# A nanobody against a Bacillota polymerase beta nucleotidyltransferase domain protein

An arginine in one of the target's loops stood out at this site, with framework, CDR2 and CDR3 residues of the starting nanobody gathered around it. The target was a polymerase beta nucleotidyltransferase domain-containing protein from Bacillota, possibly a single domain of it. All structures and binding outcomes here came from computation, and none was measured.

Target sequence: MDLEKRRELEELAREYDLQLLILLGSYGTPDFQEEKSDIDLAFLSRKAISGNDKLKLLRDLGSFFQYCQIDLIDLGKASGLMKYEVALKGRLLYERKRSFFENYRLYCFRYYYDTRKFRLLKKEQFKEQLEVMKE

Starting nanobody (VHH): QVQLQESGGGLVQAGGSLRLSCAASGNVRSIIDMGWYRQAPGKEREFVAAIYSFGPTDYADSVKGRFTISRDNAKNTVYLQMNSLKPEDTAVYYCASNRGEYWGQGTQVTVSS

A model of the two together, with the target as the first chain:
């Protein structure tokens, strides 16, 4: 990402009080299909973004990527499984504070790893424990 | 469902200190962040500080260096230590989880000149 695009992203992040912006899926890889694929993004912000403000954010992100099909996920409202997938597969675009995403990833990996054996051995209790984690 | 209970507000002279508390109960394992917001008369609710379950803290520029957010995990309680208070800090302070998915009832802080 060149310097002008970096500056543009930082201005967008300041406008919406973003803490984190994470790229998911195939964008920027050989598997991305122009005109068919969505650009999948996850974000965190200081204040919840809803209604017209979310539509404005989507429009501004579309302008930034020069692409109209944006799928936008509020990471704070995402399920536990989605939070883990963002930690595992996500690529950092923006963080307000250094190491914010790395701390998030380490936390998710530790929690997932610590529960792995239990999940594999007790399927029914595994379902219940996953529901507790999401809540 | 998460319930939030604030305490610690009151009247204090400029330059003074207060410590706010927010106790969380219910499904506390779902909380990714807890934080403080404030609303002065005639103004919109604004962000003050947040602490995330994975470690980081964040502060509005207007309170950096004067306010400190902290957490006691054993009590599921978040604290806001407010030092060097100014009349401009006068507001109702609200505890929130997950950036406003759940709110407390608010506690009044009044800083006299």
């Amino acid at each position: 990402m060149d310097l002008e695009k970096r500056r543009e992203l930082e201005e967008l992040a300041r406008e919406y009080d973003l803490q984190l912006l994470i790229l998911l899926g195939s964008y920027g890889t050989p598997d991305f299909q122009e005109e068919k694929s969505d650009i999948d993004l996850a974000f965190l912000s200081r204040k919840a973004i809803s209604g017209n403000d979310k539509l404005k954010l989507l429009r501004d992100l579309g302008s930034f990527f020069q692409y109209c099909q944006i799928d936008l996920i509020d990471l704070g409202k995402a399920s536990g499984l989605m939070k883990y997938e963002v930690a595992l597969k996500g690529r950092l675009l923006y963080e307000r504070k250094r190491s914010f995403f790395e701390n998030y990833r380490l936390y998710c990996f530790r929690y997932y790893y610590d529960t792995r054996k239990f999940r594999l051995l007790k399927k029914e209790q595994f379902k219940e424990q996953l529901e507790v984690m999401k809540e | 469902q998460v319930q939030l209970q604030e305490s610690g507000g009151g009247l204090v002279q400029a330059g003074g200190s207060l410590r706010l508390s927010c106790a969380a109960s219910g499904n506390v394992r779902s909380i990714i962040d807890m934080g403080w917001y404030r609303q002065a008369p005639g103004k919109e609710r604004e962000f003050v500080a947040a602490i995330y379950s994975f470690g980081p803290t964040d502060y509005a520029d207007s309170v950096k260096g004067r306010f400190t957010i902290s957490r006691d995990n054993a009590k599921n309680t978040v604290y806001l230590q407010m030092n060097s208070l100014k009349p401009e800090d006068t507001a109702v302070y609200y505890c929130a989880s997950n950036r406003g998915e759940y709110w407390g009832q608010g506690t009044q802080v009044t800083v006299s000149s």

Numbering runs sequentially along each chain rather than following an antibody scheme. That arginine was target Arg46, contacted by binder Tyr37, Phe47, Asp58, Tyr59 and Arg99. Nearby, CDR2 lay against a helical surface formed by target Phe100, Asn103, Tyr104 and Tyr107. Each trial made substitutions in the running best binder, initially the starting design, and was compared with it.

## CDR2 and the helical surface

Trial 1 made S53N/P56Y. Binder Ser53 had grazed target Tyr107, while Pro56 had rested on target Phe100 and Asn103. The variant was predicted to bind worse. Asn53 hydrogen-bonded to Tyr107 and packed against it, but Tyr56 exchanged Asn103 for target Lys97. The large ring may have fitted poorly where a compact proline had sat.

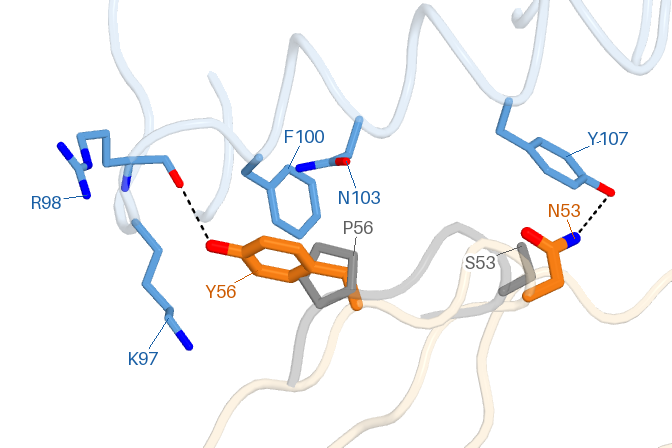
S53N/P56Y near target Lys97, Phe100, Asn103 and Tyr107, with old side chains in gray, new ones in orange and target residues in blue. Only one of the repeated predictions is pictured each time, with dashes for its possible hydrogen bonds; only those that persist from model to model count as bonds in the text.

Trial 2 paired Y52N/P56Y, replacing two binder residues that touched target Phe100. It ranked far lower, and no reliable pose emerged. Removing the ring at 52 may have compounded an awkward fit at 56.

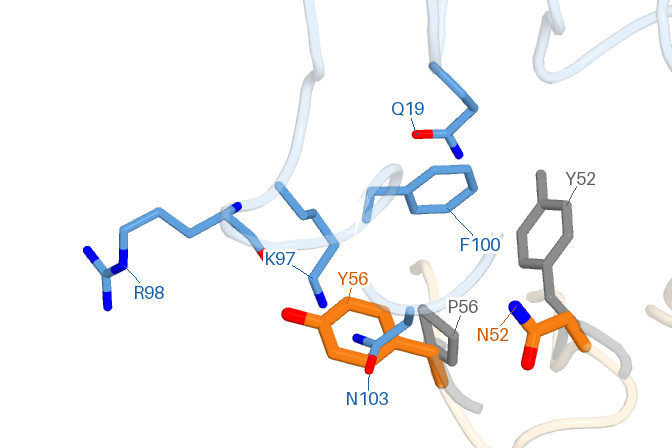
Y52N/P56Y laid onto the earlier pose, by target Gln19, Lys97, Phe100 and Asn103.

## Around the Arg46 loop

In trial 3, D33E/D58E lengthened two binder aspartates. Asp33 had no steady contact, whereas Asp58 hydrogen-bonded to target Gln19 and formed a salt bridge with target Arg46. The result was a poorer predicted binder whose placement was uncertain. Charge was preserved, so side-chain length may have mattered.

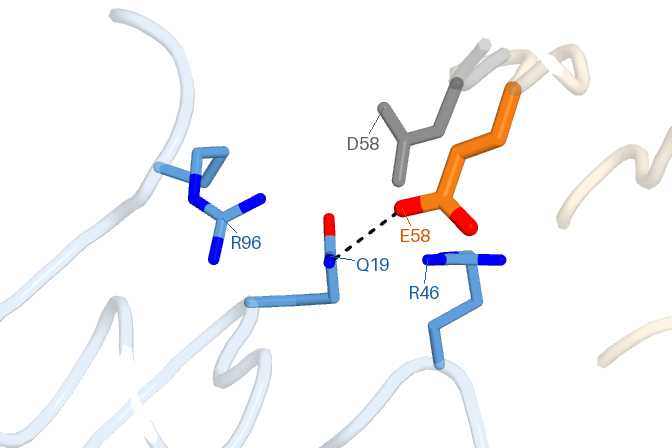
D58E beside target Gln19, Arg46 and Arg96.

Trial 4 introduced S53L/R99T. Binder Ser53 had only brushed target Tyr107, but Arg99 in CDR3 had lain along target Leu44 through Lys47 and paired with target Asp74. The substitutions were predicted to weaken binding greatly, leaving no dependable pose. Threonine lacks arginine's reach and charge, a plausible cause.

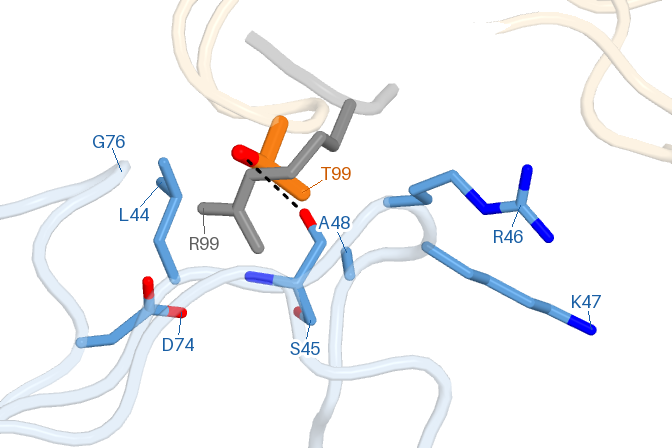
R99T with target Leu44 through Ala48, Asp74 and Gly76.

Trial 5 made T57E/Y59E, where binder Thr57 and Tyr59 had formed backbone hydrogen bonds to target Lys97 and Arg46, respectively. This variant was predicted to bind better and became the running best. Each glutamate only skimmed its former partner, so direct contacts did not explain the gain. Negative charge near these basic residues may have helped.

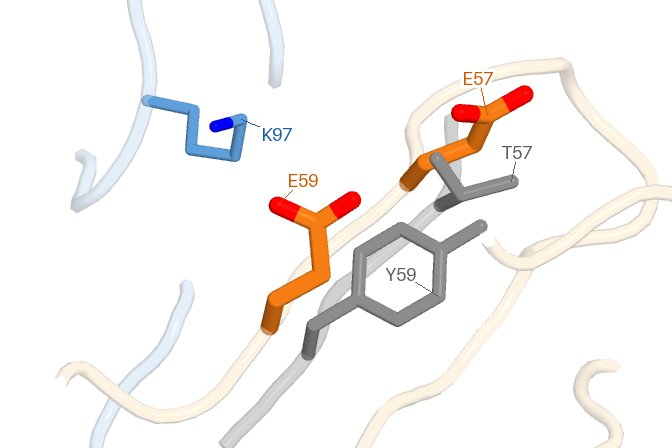
T57E/Y59E near target Lys97.

## Both ends of CDR2, with CDR1 and CDR3

Trial 6 applied S53G/E57W to binder residues that lightly touched target Tyr107 and Lys97, respectively. It was a much poorer predicted binder. Gly53 still grazed Tyr107, and Trp57 made a backbone hydrogen bond to Lys97. However, binder Phe54 left target Phe100 and Asn103 and met Arg110, while CDR1 gained contacts. That rearrangement, or the lost negative charge, could have been costly.

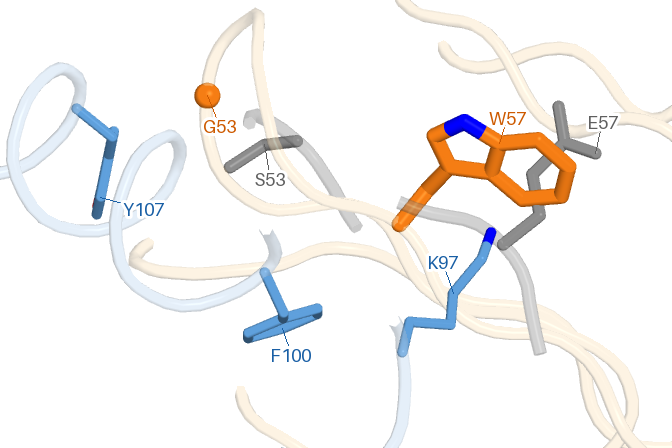
S53G/E57W with target Lys97, Phe100 and Tyr107.

Trial 7 combined I32Y/P56V. Binder Ile32 had just reached target Tyr107, and Pro56 had sat on target Phe100 and Asn103. The pair ranked lower. Tyr32 packed against target Gly76 and Lys77, Val56 added target Tyr104, and binder Glu59 paired with target Lys97. Meanwhile, binder Tyr37, Phe54 and Arg99 lost target Lys47, Asn103 and Leu44, respectively, though Phe54 picked up Leu44. These mixed changes offered no clear explanation.

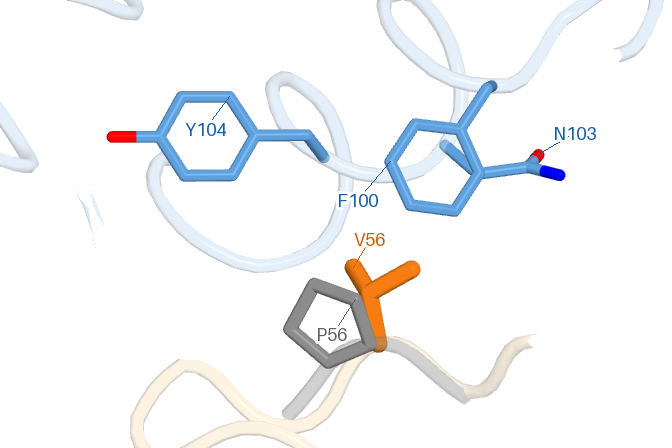
P56V by target Phe100, Asn103 and Tyr104, with the old binder laid onto the new pose.

Trial 8 tested Y52D/R99M. In the running best, binder Tyr52 hydrogen-bonded to target Gln19 and packed against it and Phe100, while Arg99 engaged target Leu44 through Ala48 and Asp74. The variant was predicted to bind far worse and could not be placed reliably. Aspartate is ill suited to nonpolar packing, and methionine cannot form a salt bridge; either might have been responsible.

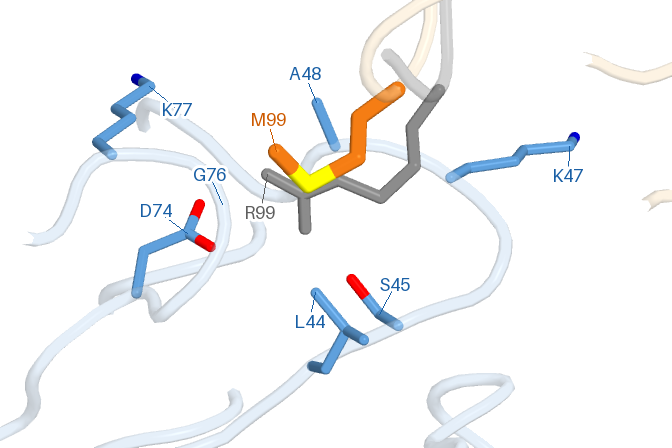
R99M laid onto the earlier pose, near target Leu44, Ser45, Lys47 and Asp74.

Trial 9, Y52P/F54I, replaced binder Tyr52, against target Gln19 and Phe100, and Phe54, which spanned target Phe100, Asn103, Tyr104 and Tyr107. It ranked far lower, with no convincing pose. Losing both rings probably removed much of the packing, and proline may also have distorted CDR2.

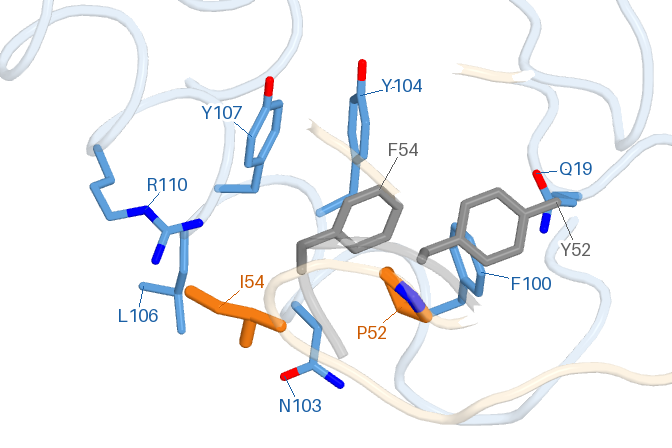
Y52P/F54I with target Gln19, Phe100, Asn103, Tyr104 and Tyr107.

In trial 10, F54L/R99N altered the binder's ring on the helical surface and its partner for target Asp74. Predicted binding weakened sharply, and the pose was unresolved. Leucine lacks a flat aromatic face and asparagine is short and neutral, so both patches may have suffered.

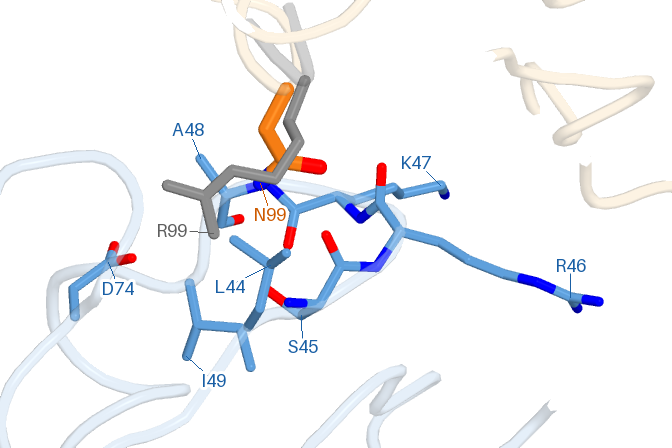
R99N laid onto the earlier pose, beside target Leu44 through Ile49 and Asp74.

Trial 11 made S53M/D58E, changing the binder's slight contact with target Tyr107 and its polar link to target Gln19 and Arg46. This was a far poorer predicted binder, without a trustworthy pose. The second setback involving Glu58 suggested that aspartate's shorter reach suited this spot, although Met53 could have contributed.

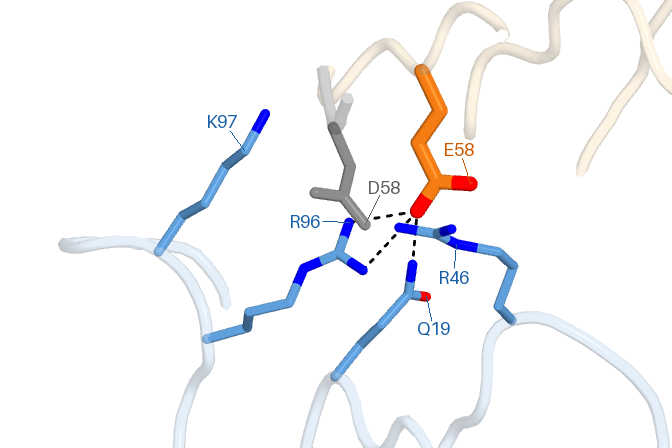
D58E among target Gln19, Arg46, Arg96 and Lys97.

## The aromatic positions of CDR2

Trial 12 introduced S53F/F54Y at the binder serine skirting target Tyr107 and the phenylalanine covering the helical surface. It was predicted to bind worse. Phe53 still hardly reached Tyr107, and Tyr54 lay on target Tyr107 and Arg110, away from Phe100, Asn103 and Tyr104. The added hydroxyl or the bulkier neighbor may have displaced the ring, outweighing a new salt bridge from binder Glu59 to target Lys97.

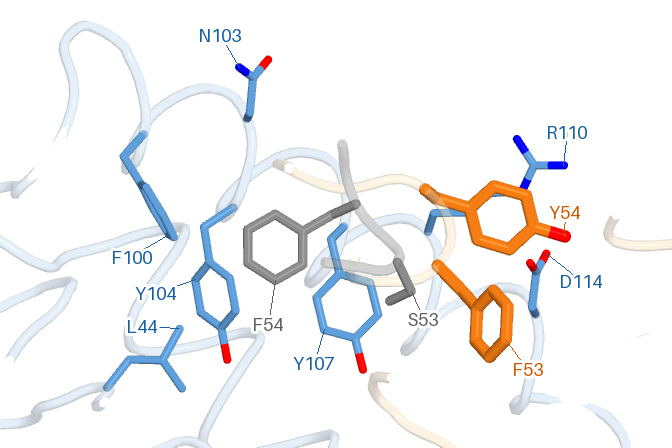
S53F/F54Y near target Phe100, Asn103, Tyr104, Tyr107 and Arg110.

Trial 13 used Y52L/F54M, replacing the binder rings on either side of Ser53, both in contact with target Phe100. The design ranked much lower. Its pose shifted: Leu52 settled on target Phe100, Asn103 and Tyr104, Met54 only grazed Asn103 and Arg110, and CDR1 formed backbone hydrogen bonds to target Tyr107. Hydrophobicity alone apparently could not preserve the fit.

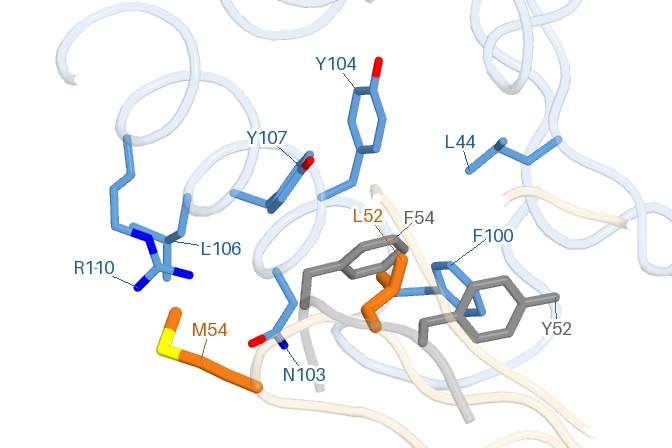
Y52L/F54M with target Phe100, Asn103, Tyr104, Tyr107 and Arg110.

Trial 14, F54E/D58G, changed binder Phe54 on the helical surface and Asp58 at target Gln19 and Arg46. It was predicted to bind far worse, and no credible pose was found. A carboxylate probably suited the aromatic patch poorly, while glycine offered nothing for a salt bridge.

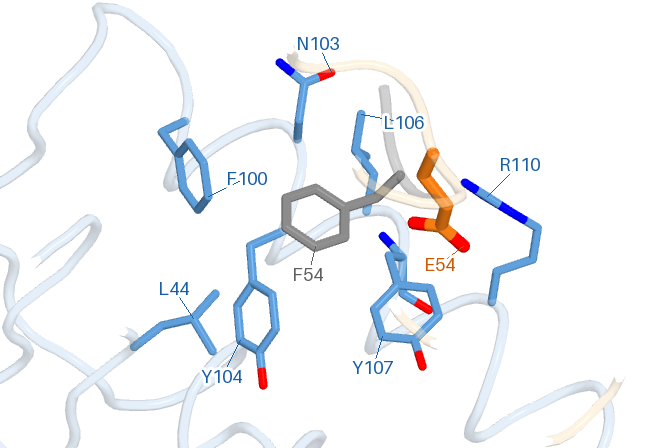
F54E laid onto the earlier pose, by target Phe100, Asn103, Tyr104 and Tyr107.

Trial 15 paired I32Y/Y52F. Binder Ile32 had brushed target Tyr107, and Tyr52 had touched target Phe100 and hydrogen-bonded to Gln19. The pair was predicted to strengthen binding and was carried forward. Tyr32 rested on target Gly76, and Phe52 kept its packing on Gln19 and Phe100 without the hydrogen bond. Binder Glu59 paired with target Lys97, while Arg99 lost target Leu44. The ring at 52 thus seemed more important than its hydroxyl, though neither substitution could be credited alone.

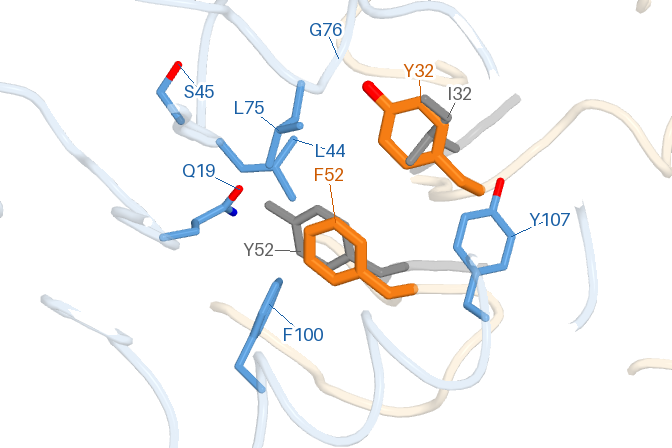
I32Y/Y52F with target Gln19, Gly76, Phe100 and Tyr107.

## The Lys97 and Gly76 edges

Trial 16 made P56L/E59F. Binder Pro56 had packed against target Phe100 and Asn103, and Glu59 had a backbone hydrogen bond to target Arg46 besides its Lys97 salt bridge. The variant ranked far lower. Leu56 added target Tyr104, but Phe59 kept only faint contact with Arg46 and Lys97. Binder Phe52 and Phe54 both left Phe100, and Phe54 also lost Asn103. Crowding by leucine and the missing charge were both plausible causes.

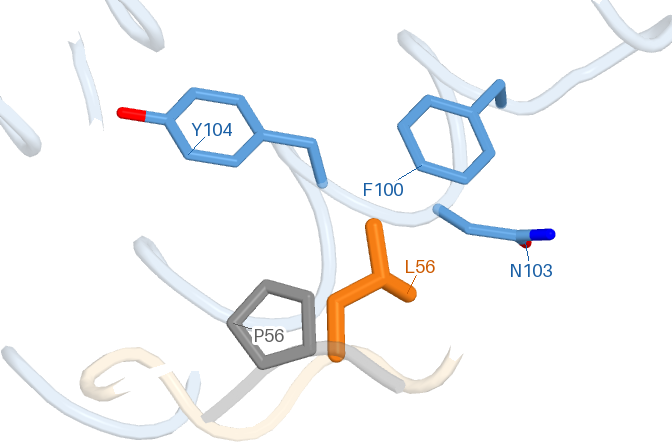
P56L near target Phe100, Asn103 and Tyr104, with the old binder laid onto the new pose.

Trial 17 tested Y32M/R99Q. Binder Tyr32 had rested on target Gly76, while Arg99 had hydrogen-bonded to target Ser45, packed against Arg46 and paired with Asp74. It was a poorer predicted binder. Met32 kept Gly76 and added target Leu44, but Gln99 merely skimmed its surroundings. Losing arginine's salt bridge and hydrogen bonds was the likelier cause.

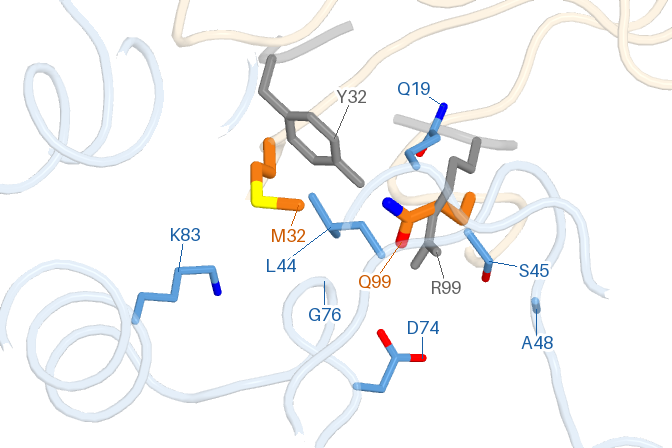
Y32M/R99Q with target Leu44, Ser45, Asp74 and Gly76.

Trial 18 combined D33E/P56V, at a binder aspartate with no steady contact and the proline on target Phe100 and Asn103. It ranked higher and became the running best. Glu33 likewise found no lasting partner, while Val56 kept both neighbors and added target Lys97. Binder Arg99 lost its hydrogen bond to the target Ser45 backbone. Valine's modest extra packing may have helped, but both substitutions had appeared in lower-ranked pairs, so context evidently mattered.

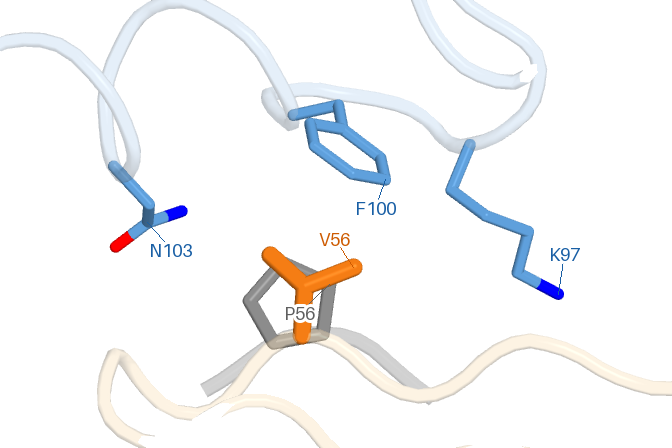
P56V beside target Lys97, Phe100 and Asn103.

## The whole interface

The design from trial 18 was the best overall, carrying I32Y/D33E/Y52F/P56V/T57E/Y59E. It was predicted to bind far better than the start, with a confidently modelled interface.

Final sequence: QVQLQESGGGLVQAGGSLRLSCAASGNVRSIYEMGWYRQAPGKEREFVAAIFSFGVEDEADSVKGRFTISRDNAKNTVYLQMNSLKPEDTAVYYCASNRGEYWGQGTQVTVSS

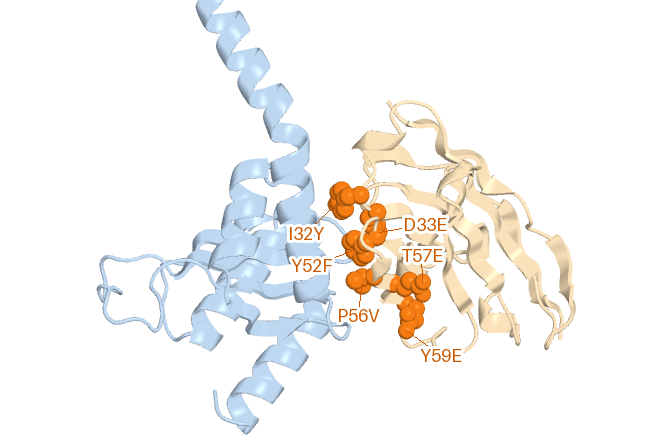
The final complex, with the target in pale blue, the binder in pale orange and side chains that differ from the start as orange spheres.

Because substitutions came in pairs, preferences at single positions remained inferences. On the helical surface, the predictions favored binder Phe54 across target Phe100, Asn103, Tyr104 and Tyr107, an aromatic ring at 52 against Gln19 and Phe100, and a compact residue such as valine at 56. No replacement for binder Ser53 appeared in an improved design.

Around target Arg46, they favored binder Asp58 for the salt bridge and the Gln19 hydrogen bond, and Arg99 reaching target Ser45 and Asp74. Binder Tyr37 and Phe47, never varied, kept a hydrogen bond to the Arg46 backbone and packing on that residue, respectively. Glutamates at binder 57 and 59 suited the basic edge, with Glu59 pairing with target Lys97, although binder Lys64 left a like charge nearby. Binder Tyr32 added packing on target Gly76.

The predictions argued against non-aromatic residues at binder 52 or 54, tyrosine at 54, tyrosine or leucine at 56, lengthening or removing the acid at 58, large aromatics in place of the glutamates at 57 and 59, and neutral residues at 99.